# A minibinder against Mini-ribonuclease 3

A lone arginine stood among the lysines and aliphatic side chains of the binding site on Mini-ribonuclease 3, from the Terrabacteria group. All structures and binding outcomes described here came from computation, and none was measured.

Target sequence: MNTKLINIQVLALLGDAIYSLYIREKLIEVGYNDIEKIQKKQVEYVSAKGEVKALNYLIDNNLLTNDELDIVKRGRNYKNNSHPKNTDIITYKLSTGFESLLGDLYLNNNERLYEILNLIEVK

Starting binder sequence: NNFEKVLDKIDDYNDDDFDKLYKLLEKLDDGEVDIDKVLKAFVKLLKKIGVDKEDIIQYGSMVVFMYPDDDDDIDYADIKKELKKILKEQ

The 90-residue binder began as the running best. Each mutant carried two swaps in the binder and was compared with the running best it was made from.

## Helices 1 and 4

The first mutant combined Leu7 to Ile with Met66 to Glu, and the modelled interface deteriorated sharply. Leu7, in helix 1, had rested on target Lys49. Met66, in helix 4, had lain against target Ile59, Val72, Lys73 and Leu94, with a backbone hydrogen bond to Arg76. No reliable binding pose emerged, plausibly because a carboxylate is costly to bury among such carbon-rich side chains.

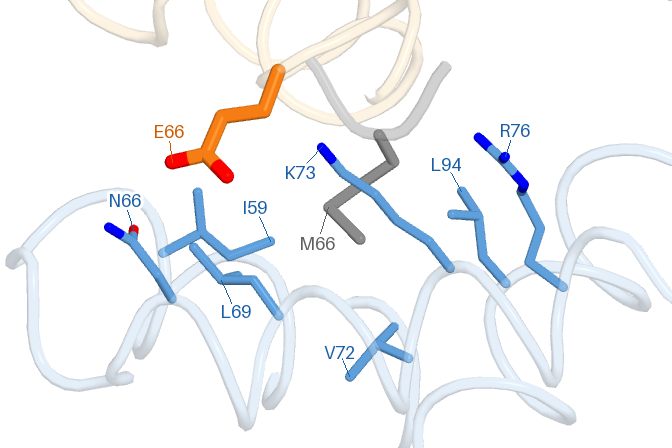
Met66 to Glu, overlaid on the earlier pose near target Ile59, Val72 and Leu94, with the old side chain gray, the new one orange and target residues blue. Dashes in these pictures mark polar contacts in a single prediction; a bond that most other predictions lack is treated as absent in the text.

Leu7 to Tyr with Glu26 to Phe was expected to reduce affinity. Tyr7 kept the contact with target Lys49 and hydrogen-bonded to target Thr91, while position 26 stayed peripheral. However, binder Asp8 lost its salt bridge to target Lys49, and binder Ile10 left target Asp88. The larger ring may have displaced its neighbors.

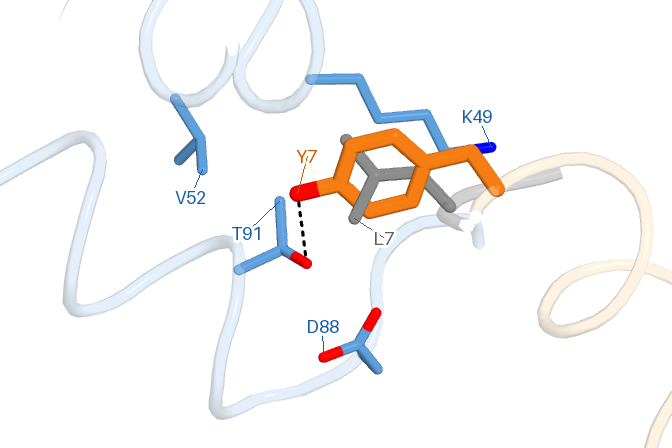
Leu7 to Tyr beside target Lys49, Val52, Asp88 and Thr91.

Met66 to Phe with Tyr67 to Met left predicted affinity about the same. Phe66 retained methionine's contacts and added target Leu55 and Leu69. Tyr67 had leaned on target Arg76, whereas Met67 made a backbone hydrogen bond to it and packed against target Lys93 and Leu94. The extra contacts brought no net benefit, and the starting design remained the running best.

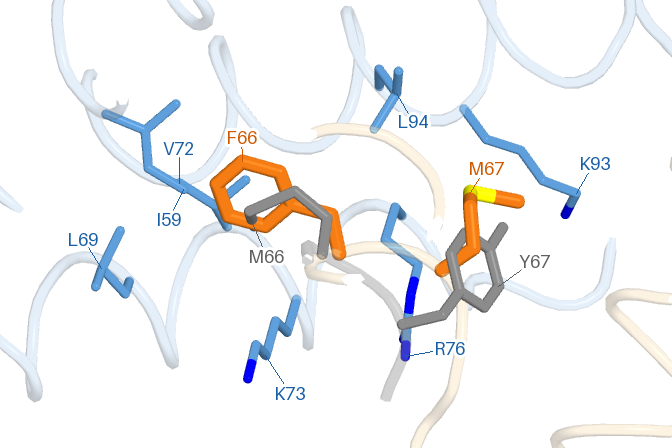
Met66 to Phe and Tyr67 to Met among target Ile59, Leu69, Arg76, Lys93 and Leu94.

## The rim and the hydrophobic patch

With Asp70 to Pro and Lys80 to Phe, the modelled interface deteriorated severely. Asp70 lay in a loop without lasting target contact, while Lys80, in helix 5, had formed a salt bridge with target Asp60. The mutant could not be placed with confidence. Phenylalanine cannot supply that charge, and proline might also have strained the loop.

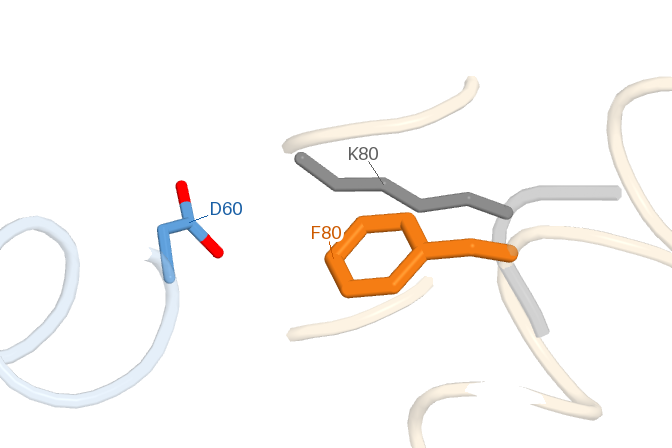
Lys80 to Phe beside target Asp60.

Phe42 to Arg with Phe65 to Asn was expected to reduce affinity greatly. Phe42, in helix 3, had only grazed target Ile90, but Phe65 had covered target Ile59 and Leu69. No dependable pose was found. Asparagine was probably too small and polar for that surface, although arginine could also have disturbed the binder's fold.

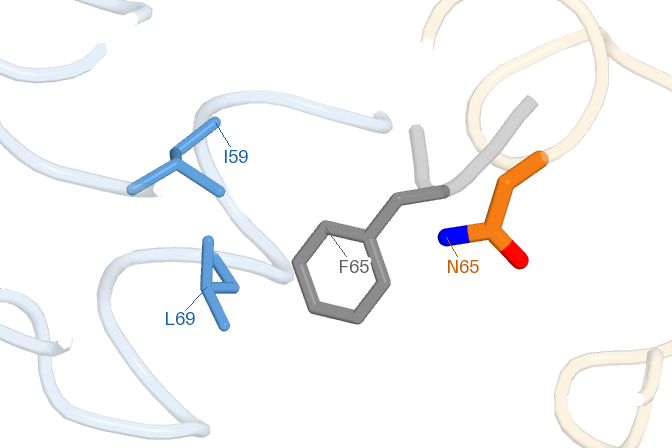
Phe65 to Asn near target Ile59 and Leu69.

Phe3 to Tyr and Tyr22 to Arg together made the modelled interface deteriorate badly. Phe3 had packed against target Val52, Lys53 and Asn56, and Tyr22, in helix 2, against target Ile89, Ile90 and Lys93. The binding pose became uncertain. Arginine would have brought positive charge beside a lysine and removed a ring from the isoleucines, though the added hydroxyl at position 3 may have contributed.

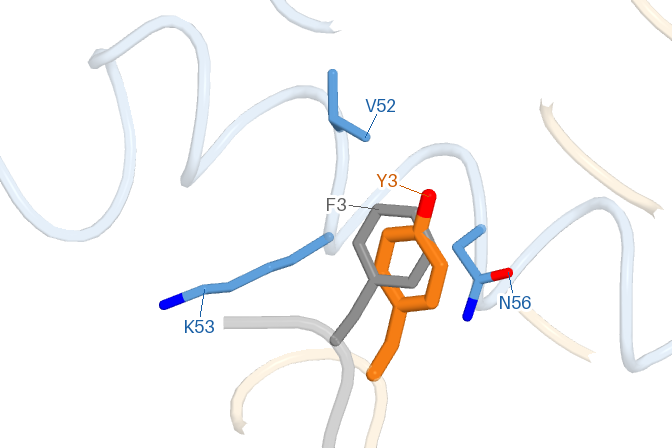
Phe3 to Tyr near target Val52, Lys53 and Asn56.

For Glu26 to Ala with Tyr59 to Glu, a large reduction in affinity was expected. Glu26 had merely brushed target Asn81, and Tyr59, in helix 4, target Asp88 and Ile90. Such faint contacts did not explain why the mutant lacked a credible pose.

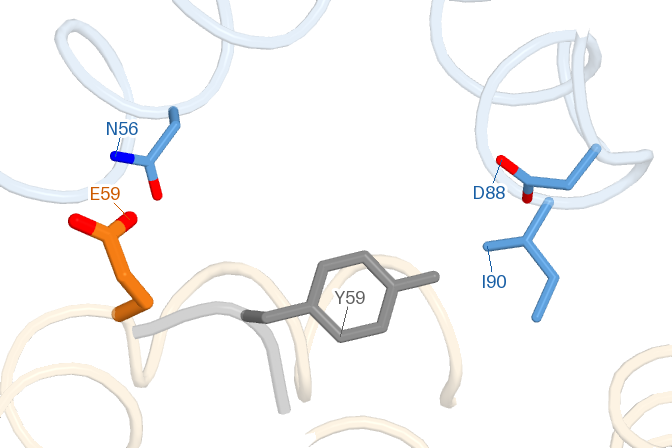
Tyr59 to Glu, overlaid on the earlier pose near target Asn56, Asp88 and Ile90.

Phe18 to Tyr with Glu26 to Asp, both in helix 2, left the modelled interface essentially unchanged in quality. Phe18 had skimmed target Ile89 and Ile90, while Tyr18 settled against target Asp88 and Ile90. Asp26 made no lasting contact. These conservative swaps seemed tolerated but were not kept.

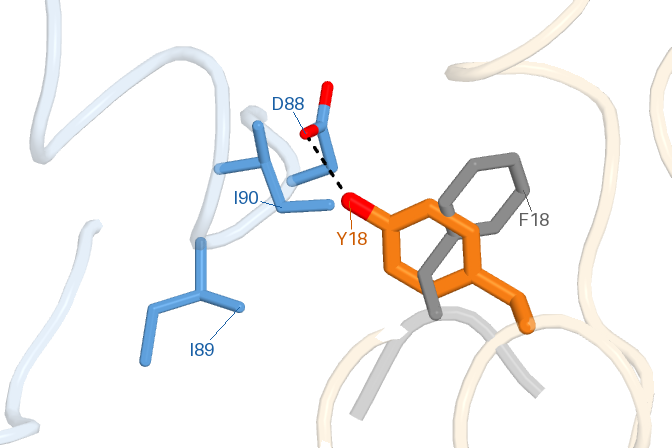
Phe18 to Tyr beside target Asp88, Ile89 and Ile90.

When Glu4 to Asn accompanied Val63 to Lys, the modelled interface deteriorated steeply. Glu4 had formed a salt bridge with target Lys53, and Val63 had packed against target Ile90. No trustworthy pose remained. The missing ion pair, the new charge at a nonpolar contact, or both could have been responsible.

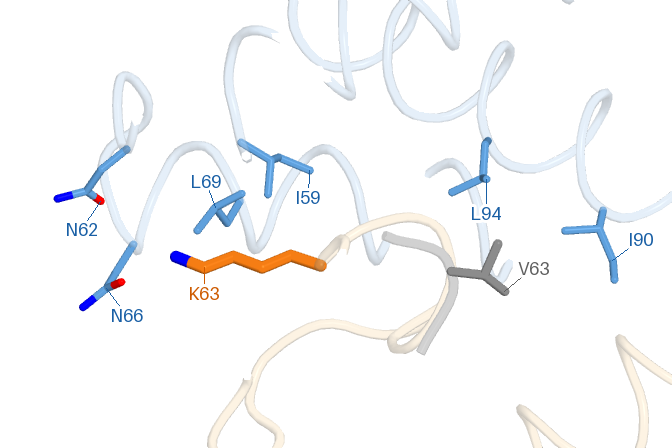
Val63 to Lys, overlaid on the earlier pose near target Ile59, Ile90 and Leu94.

Met66 to Asp with Tyr76 to Lys was expected to reduce affinity drastically. Tyr76, in helix 5, had packed against target Ile59 and Asp60 and hydrogen-bonded to the latter. Lysine might have paired with that aspartate, but no convincing pose appeared. As with glutamate, an acid at position 66 probably suited the hydrophobic patch poorly. The starting design was still the running best.

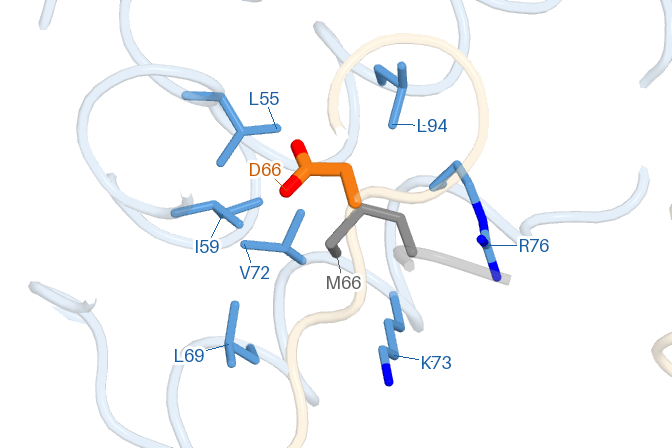
Met66 to Asp, overlaid on the earlier pose among target Ile59, Val72, Lys73 and Leu94.

## Helix 4 and the surface around target Arg76

With Phe3 to Met and Tyr67 to Trp, the modelled interface improved. Met3 kept contact with target Lys53 and Asn56 but gave up Val52. Trp67 still lay against target Arg76, added a backbone hydrogen bond to it, and reached target Ile90, Lys93 and Leu94. The broad indole plausibly suited both the aliphatic residues and the long stems of the basic ones, although its effect was not isolated. Both swaps entered the running best.

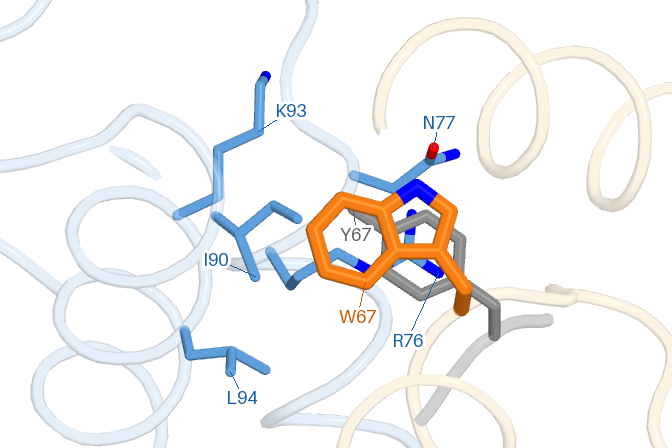
Tyr67 to Trp among target Arg76, Ile90, Lys93 and Leu94.

Met62 to Leu with Pro68 to Ala was expected to enhance affinity further. Leu62, in helix 4, retained target Asn56 and Leu94 but lost Val52, and the loop residue 68 remained marginal. Binder Phe65 gained a backbone hydrogen bond to target Lys73, while Trp67 lost its own to target Arg76. The contacts gave no clear explanation, though removing proline may have let the backbone adjust. This mutant became the running best.

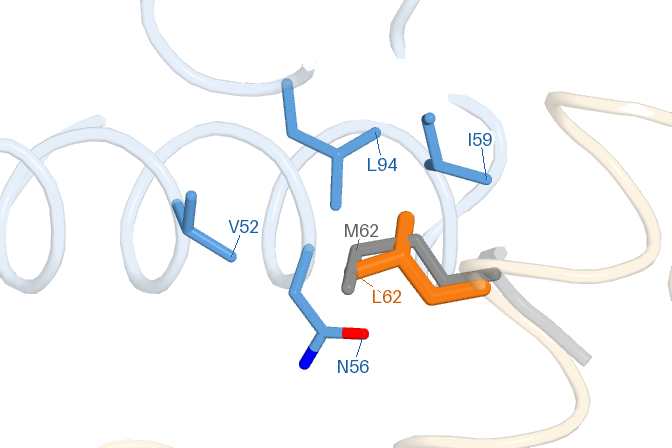
Met62 to Leu near target Val52, Asn56, Ile59 and Leu94.

Phe18 to Val with Met66 to Leu made little difference to predicted affinity. Val18 touched target Ile90, where Phe18 had by then no stable contact. Leu66 kept target Ile59, Val72 and Lys73, lost Leu94 and gained a backbone hydrogen bond to Arg76. Position 66 apparently accepted several nonpolar shapes, but neither swap was carried forward.

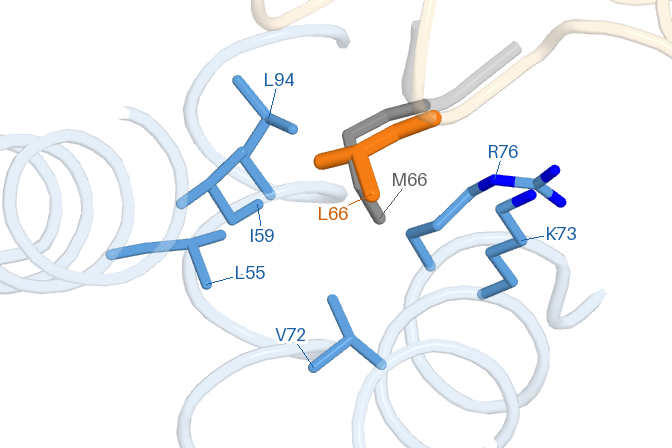
Met66 to Leu among target Ile59, Val72, Lys73, Arg76 and Leu94.

## The target loop and its flanking residues

The modelled interface deteriorated with Asp11 to Ala and Trp67 to Tyr. Alanine removed a like-charge approach to target Asp88, but also a salt bridge to target Lys49. Tyr67 touched only target Arg76, relinquishing Ile90, Lys93 and Leu94. This was consistent with a benefit from tryptophan, though the lost salt bridge could also have mattered.

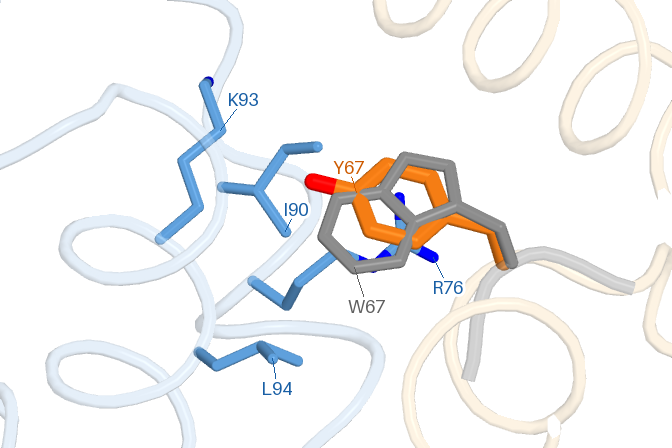
Trp67 to Tyr near target Arg76, Ile90, Lys93 and Leu94.

Ile10 to Val with Gly60 to Ala was expected to leave affinity much as it was. The shorter Val10 scarcely reached target Asp88, against which Ile10 had packed, and position 60 had no persistent contact in either form. That packing seemed dispensable, and the running best stood.

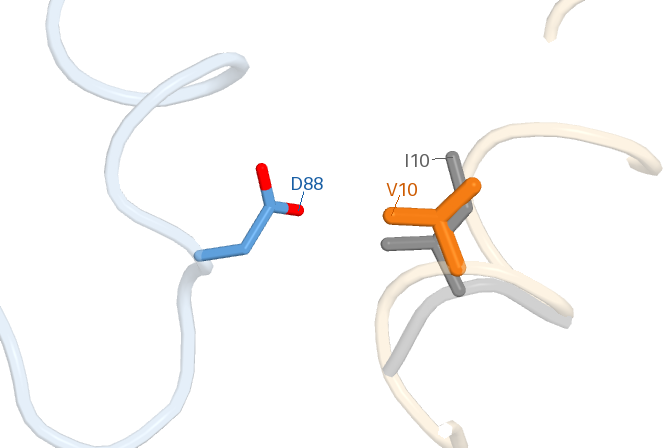
Ile10 to Val beside target Asp88.

Tyr22 to Asp with Tyr76 to Phe was expected to reduce affinity. Asp22 still touched target Ile89 and formed a salt bridge with target Lys93, as did binder Glu26, but its position no longer covered target Ile90. Phe76 kept its packing without the hydrogen bond to target Asp60. The new ion pairs apparently did not repay these losses.

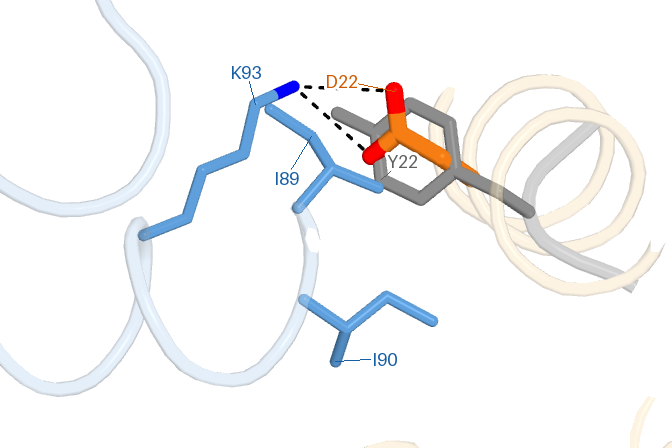
Tyr22 to Asp beside target Ile89, Ile90 and Lys93.

Under Leu25 to Tyr with Phe65 to His, the modelled interface deteriorated greatly. Position 25, in helix 2, traded packing on target Ile90 for a hydrogen bond to target Arg76. His65 preserved the backbone bond to target Lys73 but lost target Ile59 and Leu69. Both swaps gave up nonpolar contact, a likely cause of the decline.

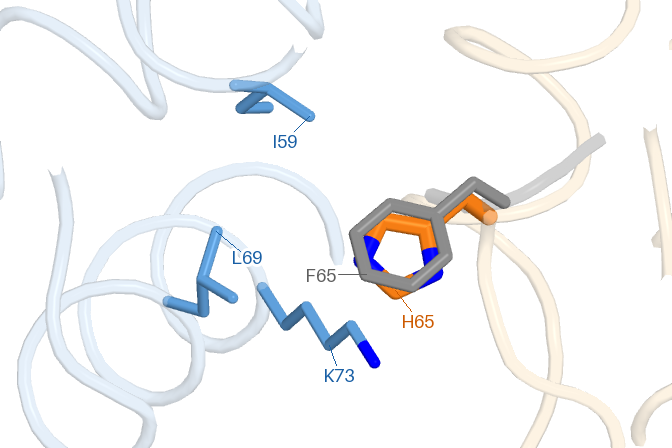
Phe65 to His near target Ile59, Leu69 and Lys73.

## What the target wants from a binder

The best design overall carried Phe3 to Met, Met62 to Leu, Tyr67 to Trp and Pro68 to Ala. Its interface was confidently modelled and far better than that of the start.

Final binder sequence: NNMEKVLDKIDDYNDDDFDKLYKLLEKLDDGEVDIDKVLKAFVKLLKKIGVDKEDIIQYGSLVVFMWADDDDDIDYADIKKELKKILKEQ

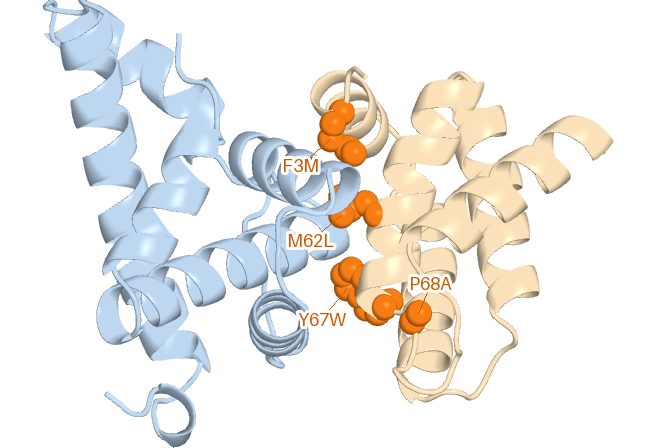
The final complex, with the target pale blue, the binder pale orange and side chains that differ from the start as orange spheres.

The predictions favored a nonpolar center on binder helix 4: Leu62 against target Asn56 and Leu94, Val63 against target Ile90, and Phe65 over target Ile59 and Leu69. Position 66 accepted Met, Phe or Leu, and Trp67 spanned target Arg76, Ile90, Lys93 and Leu94. From helix 2, Tyr22 and Leu25 added cover for target Ile90.

Around this center, the favored design matched the target's polar groups. Binder Asp8 and Asp11 paired with target Lys49, binder Asp29 with target Arg76, and binder Tyr76 and Lys80 with target Asp60, while binder Gln58 hydrogen-bonded to target Asn56.

The predictions disfavored mutants with charge at binder positions 22, 63 or 66, polar replacements for Phe65, or lost salt bridges at the rim. Because swaps always came in pairs, these preferences remained inferences, but new polar contacts repeatedly failed to make up for lost hydrophobic packing.